Editing a minibinder against a 2'-5' RNA ligase

Our target was a 2'-5' RNA ligase from the FCB group of bacteria, with this sequence: MLRTRGFSSPLLRSGGKPHLTLAIWEDLDPDLILDDLRDFAKTHRAFPVTFSTVATFGRESGTVFLGPVFTPSLLIVHEQLYRIFGAVKDLSAGLYRPGSWVPHCSLTIGLPPESMPDAILACLELVELPIRGWISEIGLLTFEEDSVHSVRSYRLEEAED

The minibinder started out as: EEYVIDDLDDYREFEAILGRKPKIKVSYIRFHPEPEVEEDSAEYFYNLKQRILDILNEARRRR

Structure prediction before any mutation:
């Protein structure tokens, strides 16, 4: 019998899909921002993203990630989120602020330094770059010690042909 | 003591930065790979992460 680990958790179905984190807030009541997030989605179009690298934040970070091409659309959607939600307190020590944000889609997190060479090689062997796709959805997740769940997600407007 | 897929990756990153276990909210954008001929992109990435972890867990057992 499978344990209650993440193999069949609701996170993998709702929050385990590949994503890029835009902002992190502590003690946020979602009712304060959900209408604004919906309106944000209605004013932004879907856009392409290409992951072109397998990268890390250094051996001590324990993180290996897919790095996207830094397109204007990607950087603008992030900057505009902060312009609209700037009154919401960002408690991530500024790591997700415009100018400091390193967009990424994590493949591993929290590995000990001695495992990082094997992790990088495994990622390079298993990942076929580039990975092309689209951003067409923005959402909000809640993270707790033992769980994560989707609060809400919204589709972006269709991309121009 | 095996590495397992953990859907709390962002939480662990921020727990390490904050030095405590807060309840957080995260805004995100969802990536949908092309072409959409594969049945489920979440399943694809989940299986990729699992294969990475299997390699790491095997290496740890041999040490």
């Amino acid at each position: 019998m499978l344990r209650t680990r993440g193999f069949s958790s609701p996170l993998l179905r709702s929050g385990g899909k590949p994503h890029l984190t835009l902002a992190i807030w502590e003690d946020l009541d979602p009712d304060l921002i959900l209408d604004d997030l919906r309106d944000f989605a209605k004013t932004h179009r879907a856009f392409p993203v290409t992951f072109s690298t397998v990268a890390t934040f250094g051996r001590e970070s324990g993180t290996v990630f897919l790095g996207p091409v830094f397109t204007p659309s990607l950087l603008i959607v992030h900057e505009q989120l902060y312009r609209i939600f700037g009154a919401v307190k960002d408690l991530s020590a500024g790591l997700y602020r415009p100018g400091s944000w390193v967009p990424h889609c994590s493949l591993t997190i929290g590995l000990p330094p001695e495992s990082m060479p094997d992790a990088i090689l495994a990622c390079l062997e298993l990942v076929e770059l580039p990975i092309r796709g689209w951003i067409s959805e923005i959402g909000l997740l809640t993270f707790e010690e033992d769980s994560v769940h989707s609060v809400r997600s919204y589709r972006l407007e269709e991309a121009e042909d | 003591e095996e590495y397992v897929i953990d859907d709390l990756d962002d939480y662990r990153e921020f727990e390490a930065i904050l030095g405590r276990k807060p309840k957080i909210k995260v805004s995100y954008i969802r990536f949908h790979p092309e072409p959409e001929v594969e049945e489920d992109s979440a399943e694809y990435f989940y299986n990729l992460k699992q294969r990475i972890l299997d390699i790491l867990n095997e290496a740890r057992r041999r040490r």

Everything we say here about binding rests on prediction, with structures and outcomes computed rather than measured.

We begin with two binder edits, K to L at position 21 and E to D at position 34. Predicted affinity was compromised. Binder K21 had no steady contact, whereas E34 had hydrogen-bonded to target W134 and the backbone of target R132. The shorter aspartate may have fitted less well, but the mutant could not be placed reliably, so we cannot blame either edit. The starting design remained the incumbent, our best so far and the parent of the next mutant.

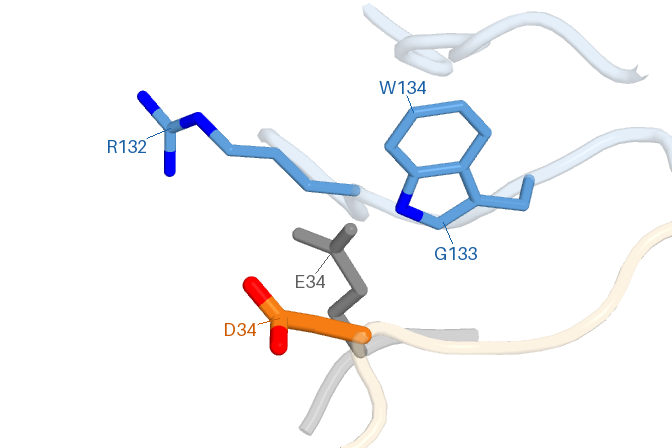
E to D at position 34 is shown by target R132, G133 and W134, with the old side chain gray, the new orange and the target blue. Dashes in these pictures mark polar contacts in a single prediction; the description keeps to bonds found in a majority of the models.

Next came K to I at position 25 with S to V at position 27. This mutant roughly matched the incumbent in the predictions. Both positions kept their backbone pairing and added packing, against target W25, L81 and I138, but gave up hydrogen bonds to target L28 and A23. Perhaps the trade was even. Neither edit was kept.

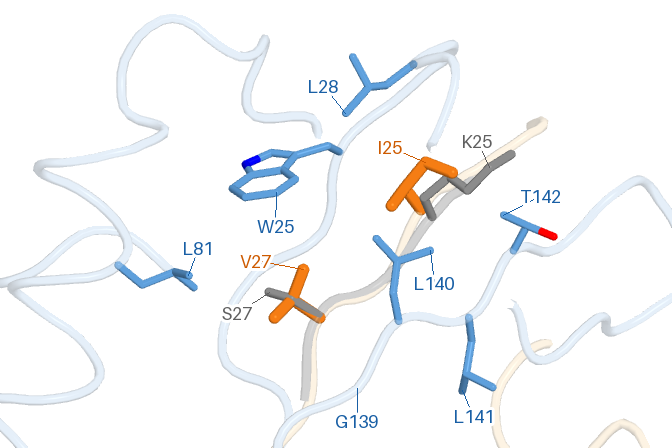
K to I at position 25 and S to V at position 27 appear with target W25, L28 and L81.

In terms of binding, P to I at position 33 presumably made the binder superior to the incumbent. The proline had only grazed target residues 131 to 133. The isoleucine formed a backbone hydrogen bond with target P18 and packed against P18, H19, L20 and F51. That backbone partner had belonged to binder F31, so the strand had slipped by two residues along the target. Proline lacks an amide hydrogen and suits strands poorly, while isoleucine favors them, which plausibly encouraged the new pairing. This became the incumbent.

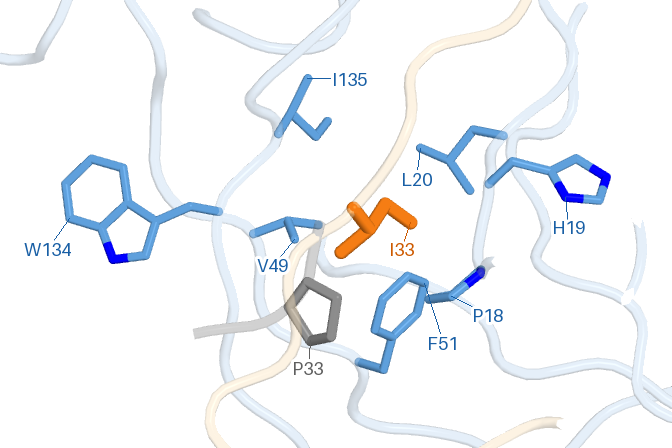
P to I at position 33 is shown near target P18, L20 and F51, with the old binder laid onto the new pose.

With N to A at position 47, the modelled grip loosened. Neither residue made a lasting contact with the target. Elsewhere, binder R30 came near the like charge of target K17, but nothing at the edited site explained the result.

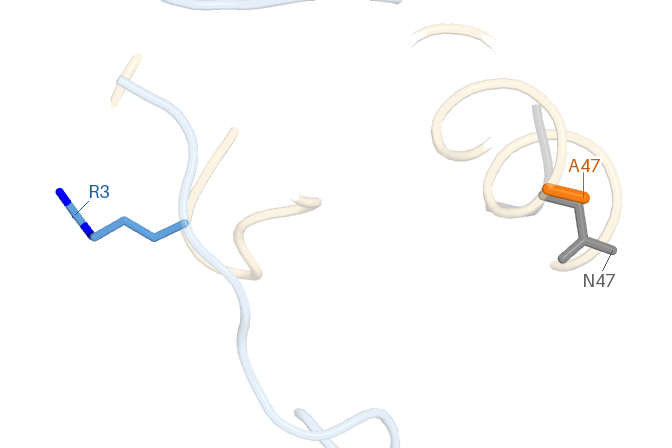
N to A at position 47 appears with target R3.

Expected affinity fell with L to M at position 48. In the binder's second helix, the leucine had rested against target L126 and V127, and methionine held only V127. The flexible, unbranched side chain probably covered this hydrophobic patch less well.

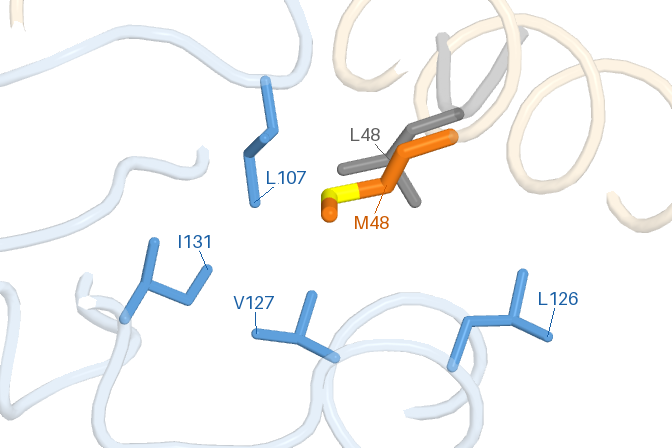
L to M at position 48 appears with target L126 and V127.

The mutant with K to E at position 49 was predicted to underperform the incumbent. Lysine had merely brushed target S106 and L107, and glutamate gained a hydrogen bond to target S9. Meanwhile, binder D10 and E13 lost their bonds to target H19 and H104. A new local bond was no guarantee of a better interface.

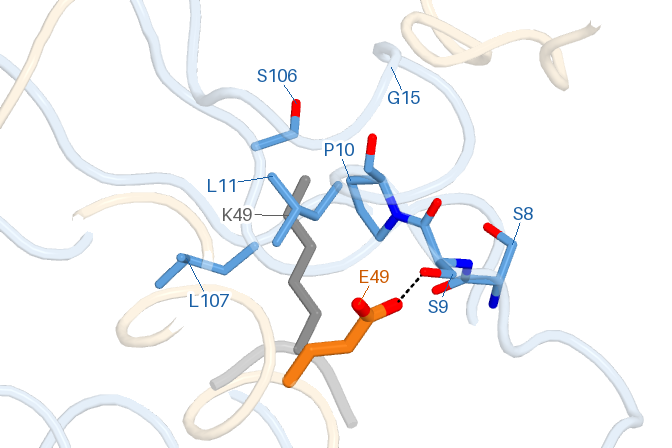
K to E at position 49 appears with target S9, S106 and L107.

As a binder, the mutant with I to D at position 52 was computed to be far inferior. Isoleucine had nestled against target L107 and C123, and aspartate held neither. The pose shifted, and binder R51 and I55 both left target L126. The cost of burying a charge against a hydrophobic surface was the likely cause.

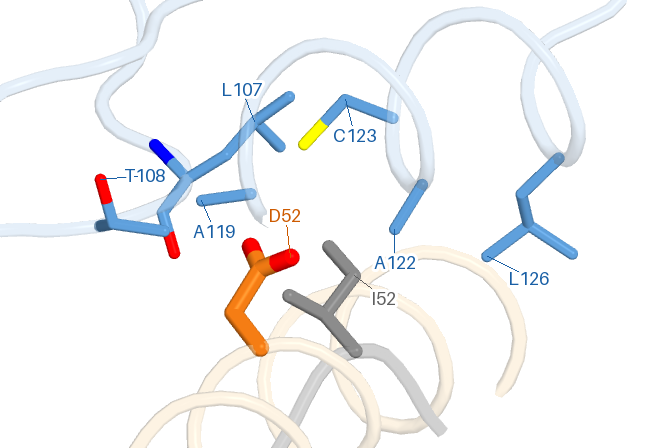
I to D at position 52 appears with target L107, C123 and L126.

The predicted grip slackened with D to S at position 10, in the binder's first helix. A hydrogen bond to target H19 gave way to contact with F143, the binder moved, and its E13 lost touch with target H104 and I109. That wider rearrangement may have mattered more than any single bond.

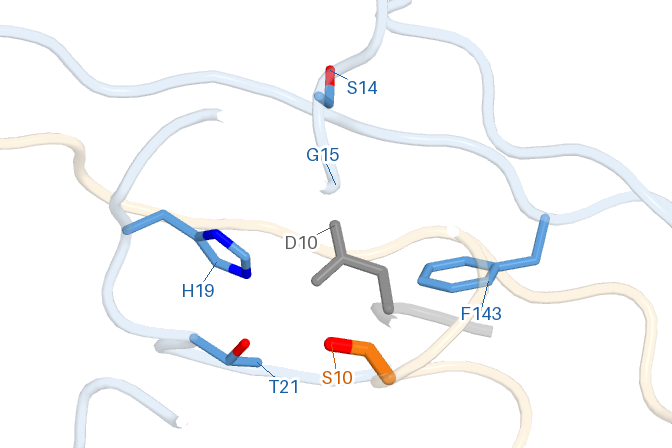
D to S at position 10 appears with target H19, T21 and F143.

Then came P to L at position 22 with I to P at position 33. Predicted affinity dropped sharply. Binder position 22 exchanged target F143 for E26, while the restored proline lost the backbone bond to target P18 and the packing around it. This fitted our earlier view of position 33, although the loop edit may have contributed.

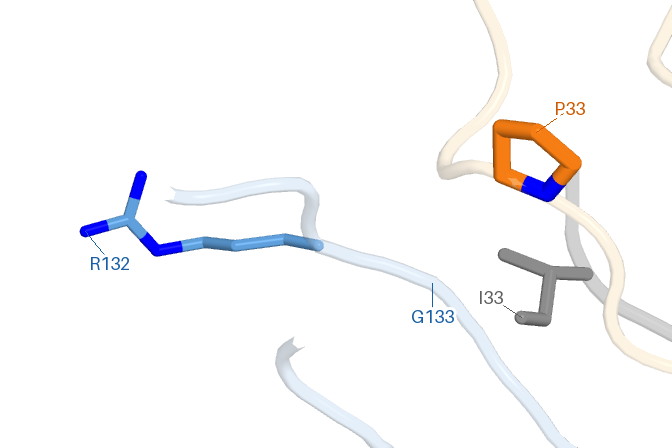
I to P at position 33 is shown near target R132 and G133, with the old binder laid onto the new pose.

With K to A at position 49, the mutant trailed the incumbent in the predictions. Alanine touched target L11 and L12, but the pose changed and binder F45 left target L107. Both replacements of this lysine had added local contacts yet fared worse, suggesting that it helped indirectly, perhaps through its charge.

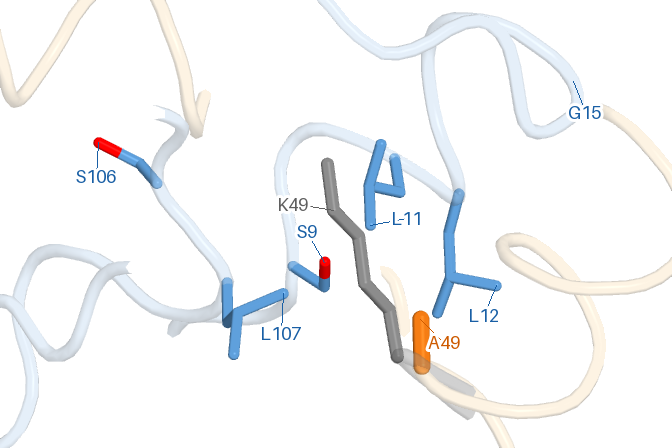
K to A at position 49 appears with target L11, L12 and L107.

For binding the target, Y to N at position 28 presumably left the binder on par with the incumbent. Tyrosine had lain against target I24 and L141. Asparagine touched target T21, I24 and F143 and preserved the backbone bond to L141. The edit was not carried forward.

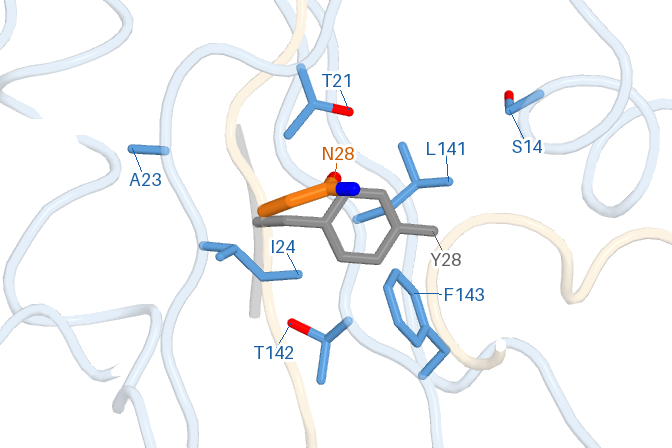
Y to N at position 28 appears with target T21, I24, L141 and F143.

With Y to G at position 28, the modelled grip neither tightened nor loosened appreciably. The side-chain packing vanished, yet the backbone bond to target L141 survived. This position apparently worked mainly through its backbone. The incumbent kept its tyrosine.

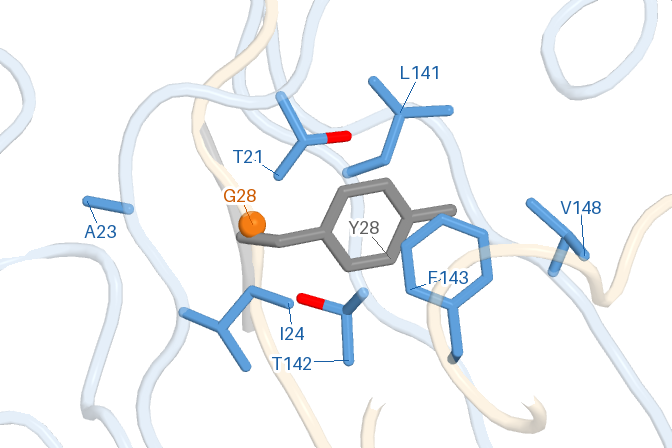
Y to G at position 28 appears with target I24 and L141.

Predicted affinity was essentially unaltered by H to F at position 32. The new ring added target H19 and L141 to existing contacts with K17 and E137, but the backbone bond to target S136 went, as did hydrogen bonds from binder D10 and E13. Gains and losses may have cancelled, and the histidine stayed.

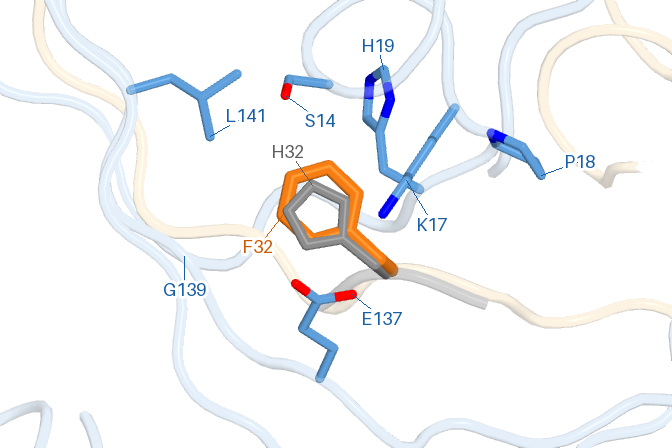
H to F at position 32 appears with target K17, H19, E137 and L141.

The next mutant combined Y to H at position 3 with L to F at position 56. It was predicted to fall far behind the incumbent. Position 3 had no stable contact before or after. Binder L56 had fitted against target L111, D118 and A119, whereas phenylalanine met only A119, in a shifted pose. The ring may have been too bulky, though it was never tried alone.

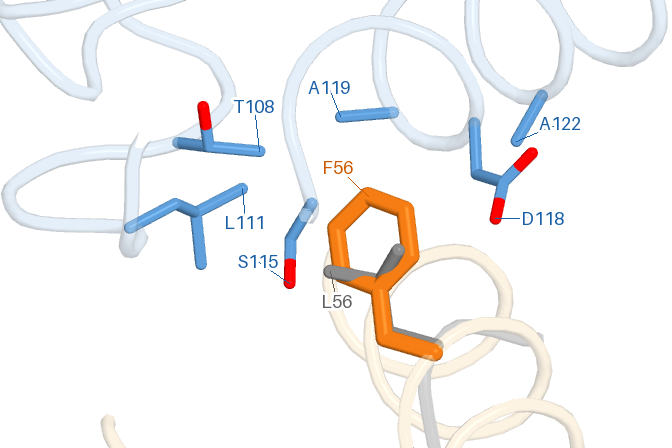
L to F at position 56 appears with target L111, D118 and A119.

In computed binding, L to I at position 48 made the binder inferior to the incumbent. Isoleucine kept target L126 and lost V127, the reverse of methionine, and both mutants lost the contact between binder F45 and target L107. Shape seemed to matter here, since only leucine spanned both neighbors.

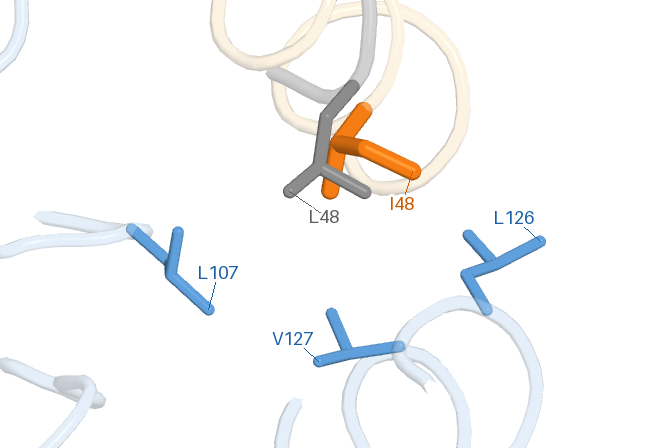
L to I at position 48 appears with target L107, L126 and V127.

With I to K at position 29 and F to Y at position 31, the expected grip loosened greatly. The backbone bonds persisted, but lysine now sat among target L22, W25, L37 and L81, and tyrosine beside target F47, V77 and I135. Both lost target I138. Burying a charge and a hydroxyl in such oily surroundings was probably costly, though we cannot separate their shares.

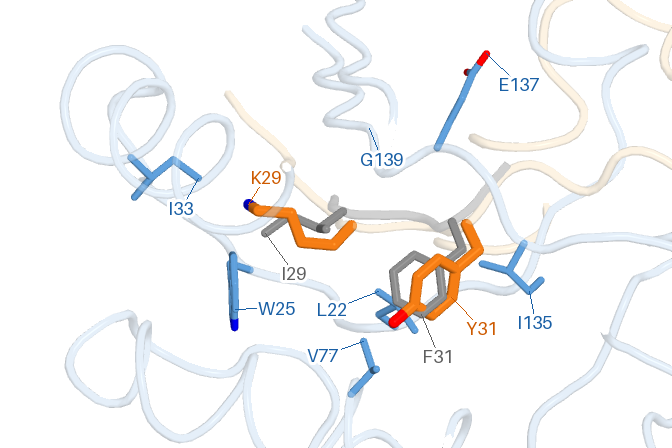
I to K at position 29 and F to Y at position 31 appear with target L22, W25, V77 and I135.

For F to W at position 14 with E to L at position 36, predicted affinity was about unchanged. Tryptophan kept target I24 and traded T21 and F143 for S92, L95 and Y96. Leucine surrendered the glutamate's hydrogen bonds to target R132 and W134. One edit may have offset the other, and neither was retained.

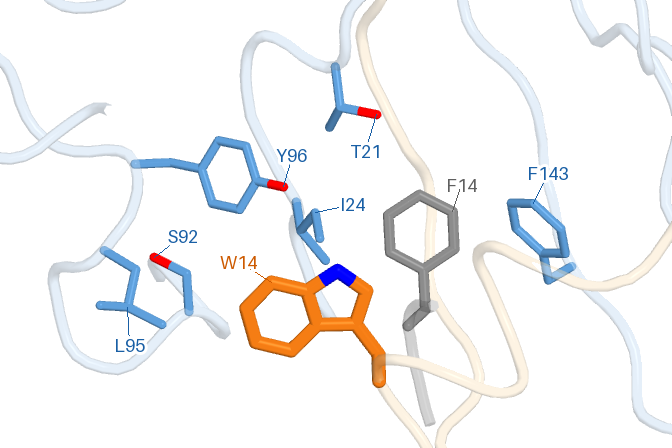
F to W at position 14 appears with target I24, S92, L95 and Y96.

The mutant with I to G at position 24 and I to R at position 55 was predicted to outperform the incumbent, and replaced it. Binder position 24, in a loop, only skimmed the target either way. Arginine preserved the packing against target A122 and L126 and added a salt bridge to E125, as its long stem and charged tip allow. That offered a plausible explanation, but glycine's flexibility may also have helped.

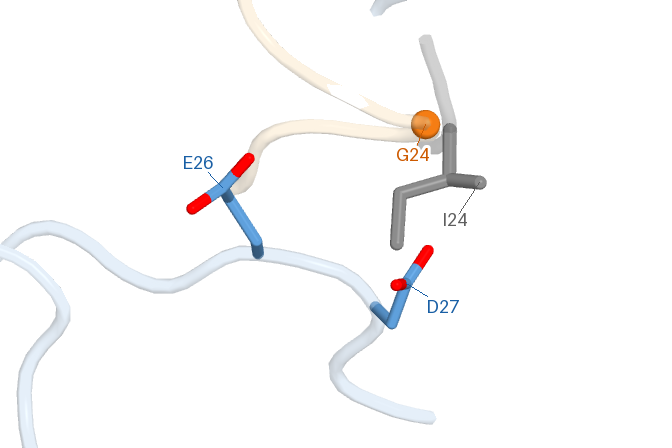
I to G at position 24 appears with target E26 and D27.

That mutant was the best overall, and was predicted to bind far better than the starting design. It carried I to G at position 24, P to I at position 33 and I to R at position 55: EEYVIDDLDDYREFEAILGRKPKGKVSYIRFHIEPEVEEDSAEYFYNLKQRILDRLNEARRRR

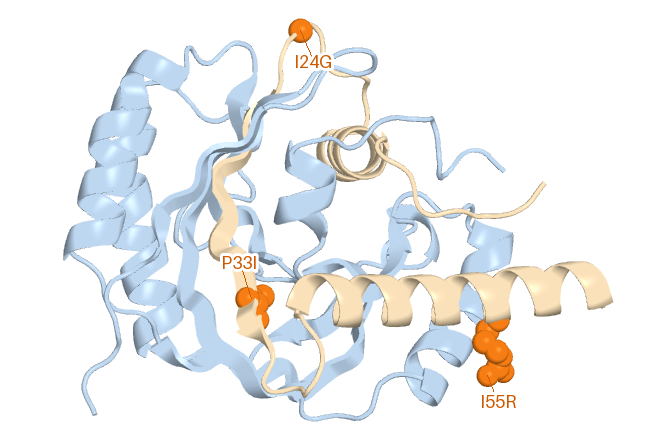
The final complex shows the target in pale blue and the binder in pale orange, with orange spheres for side chains that differ from the start.

So what did this target want? The predictions favored a binder strand paired with the target's backbone, with hydrophobic I29, F31 and I33 against the target surface around L20, L22, F47 and F51. The evidence was clearest for isoleucine over proline at position 33. Binder position 28 tolerated even glycine, and position 32 accepted another ring.

On the binder's second helix, they favored aliphatic side chains of particular shapes, L48, I52 and probably L56, facing target L107, A119, C123, L126 and V127. Arginine at position 55, within reach of target E125, was favored in company with glycine at position 24. Binder D10, N47 and K49 did better than their replacements, for less obvious reasons.

The predictions argued against a charge at position 52, against methionine or isoleucine at position 48 and, less certainly, against polar groups at positions 29 and 31 or a bulky ring at position 56.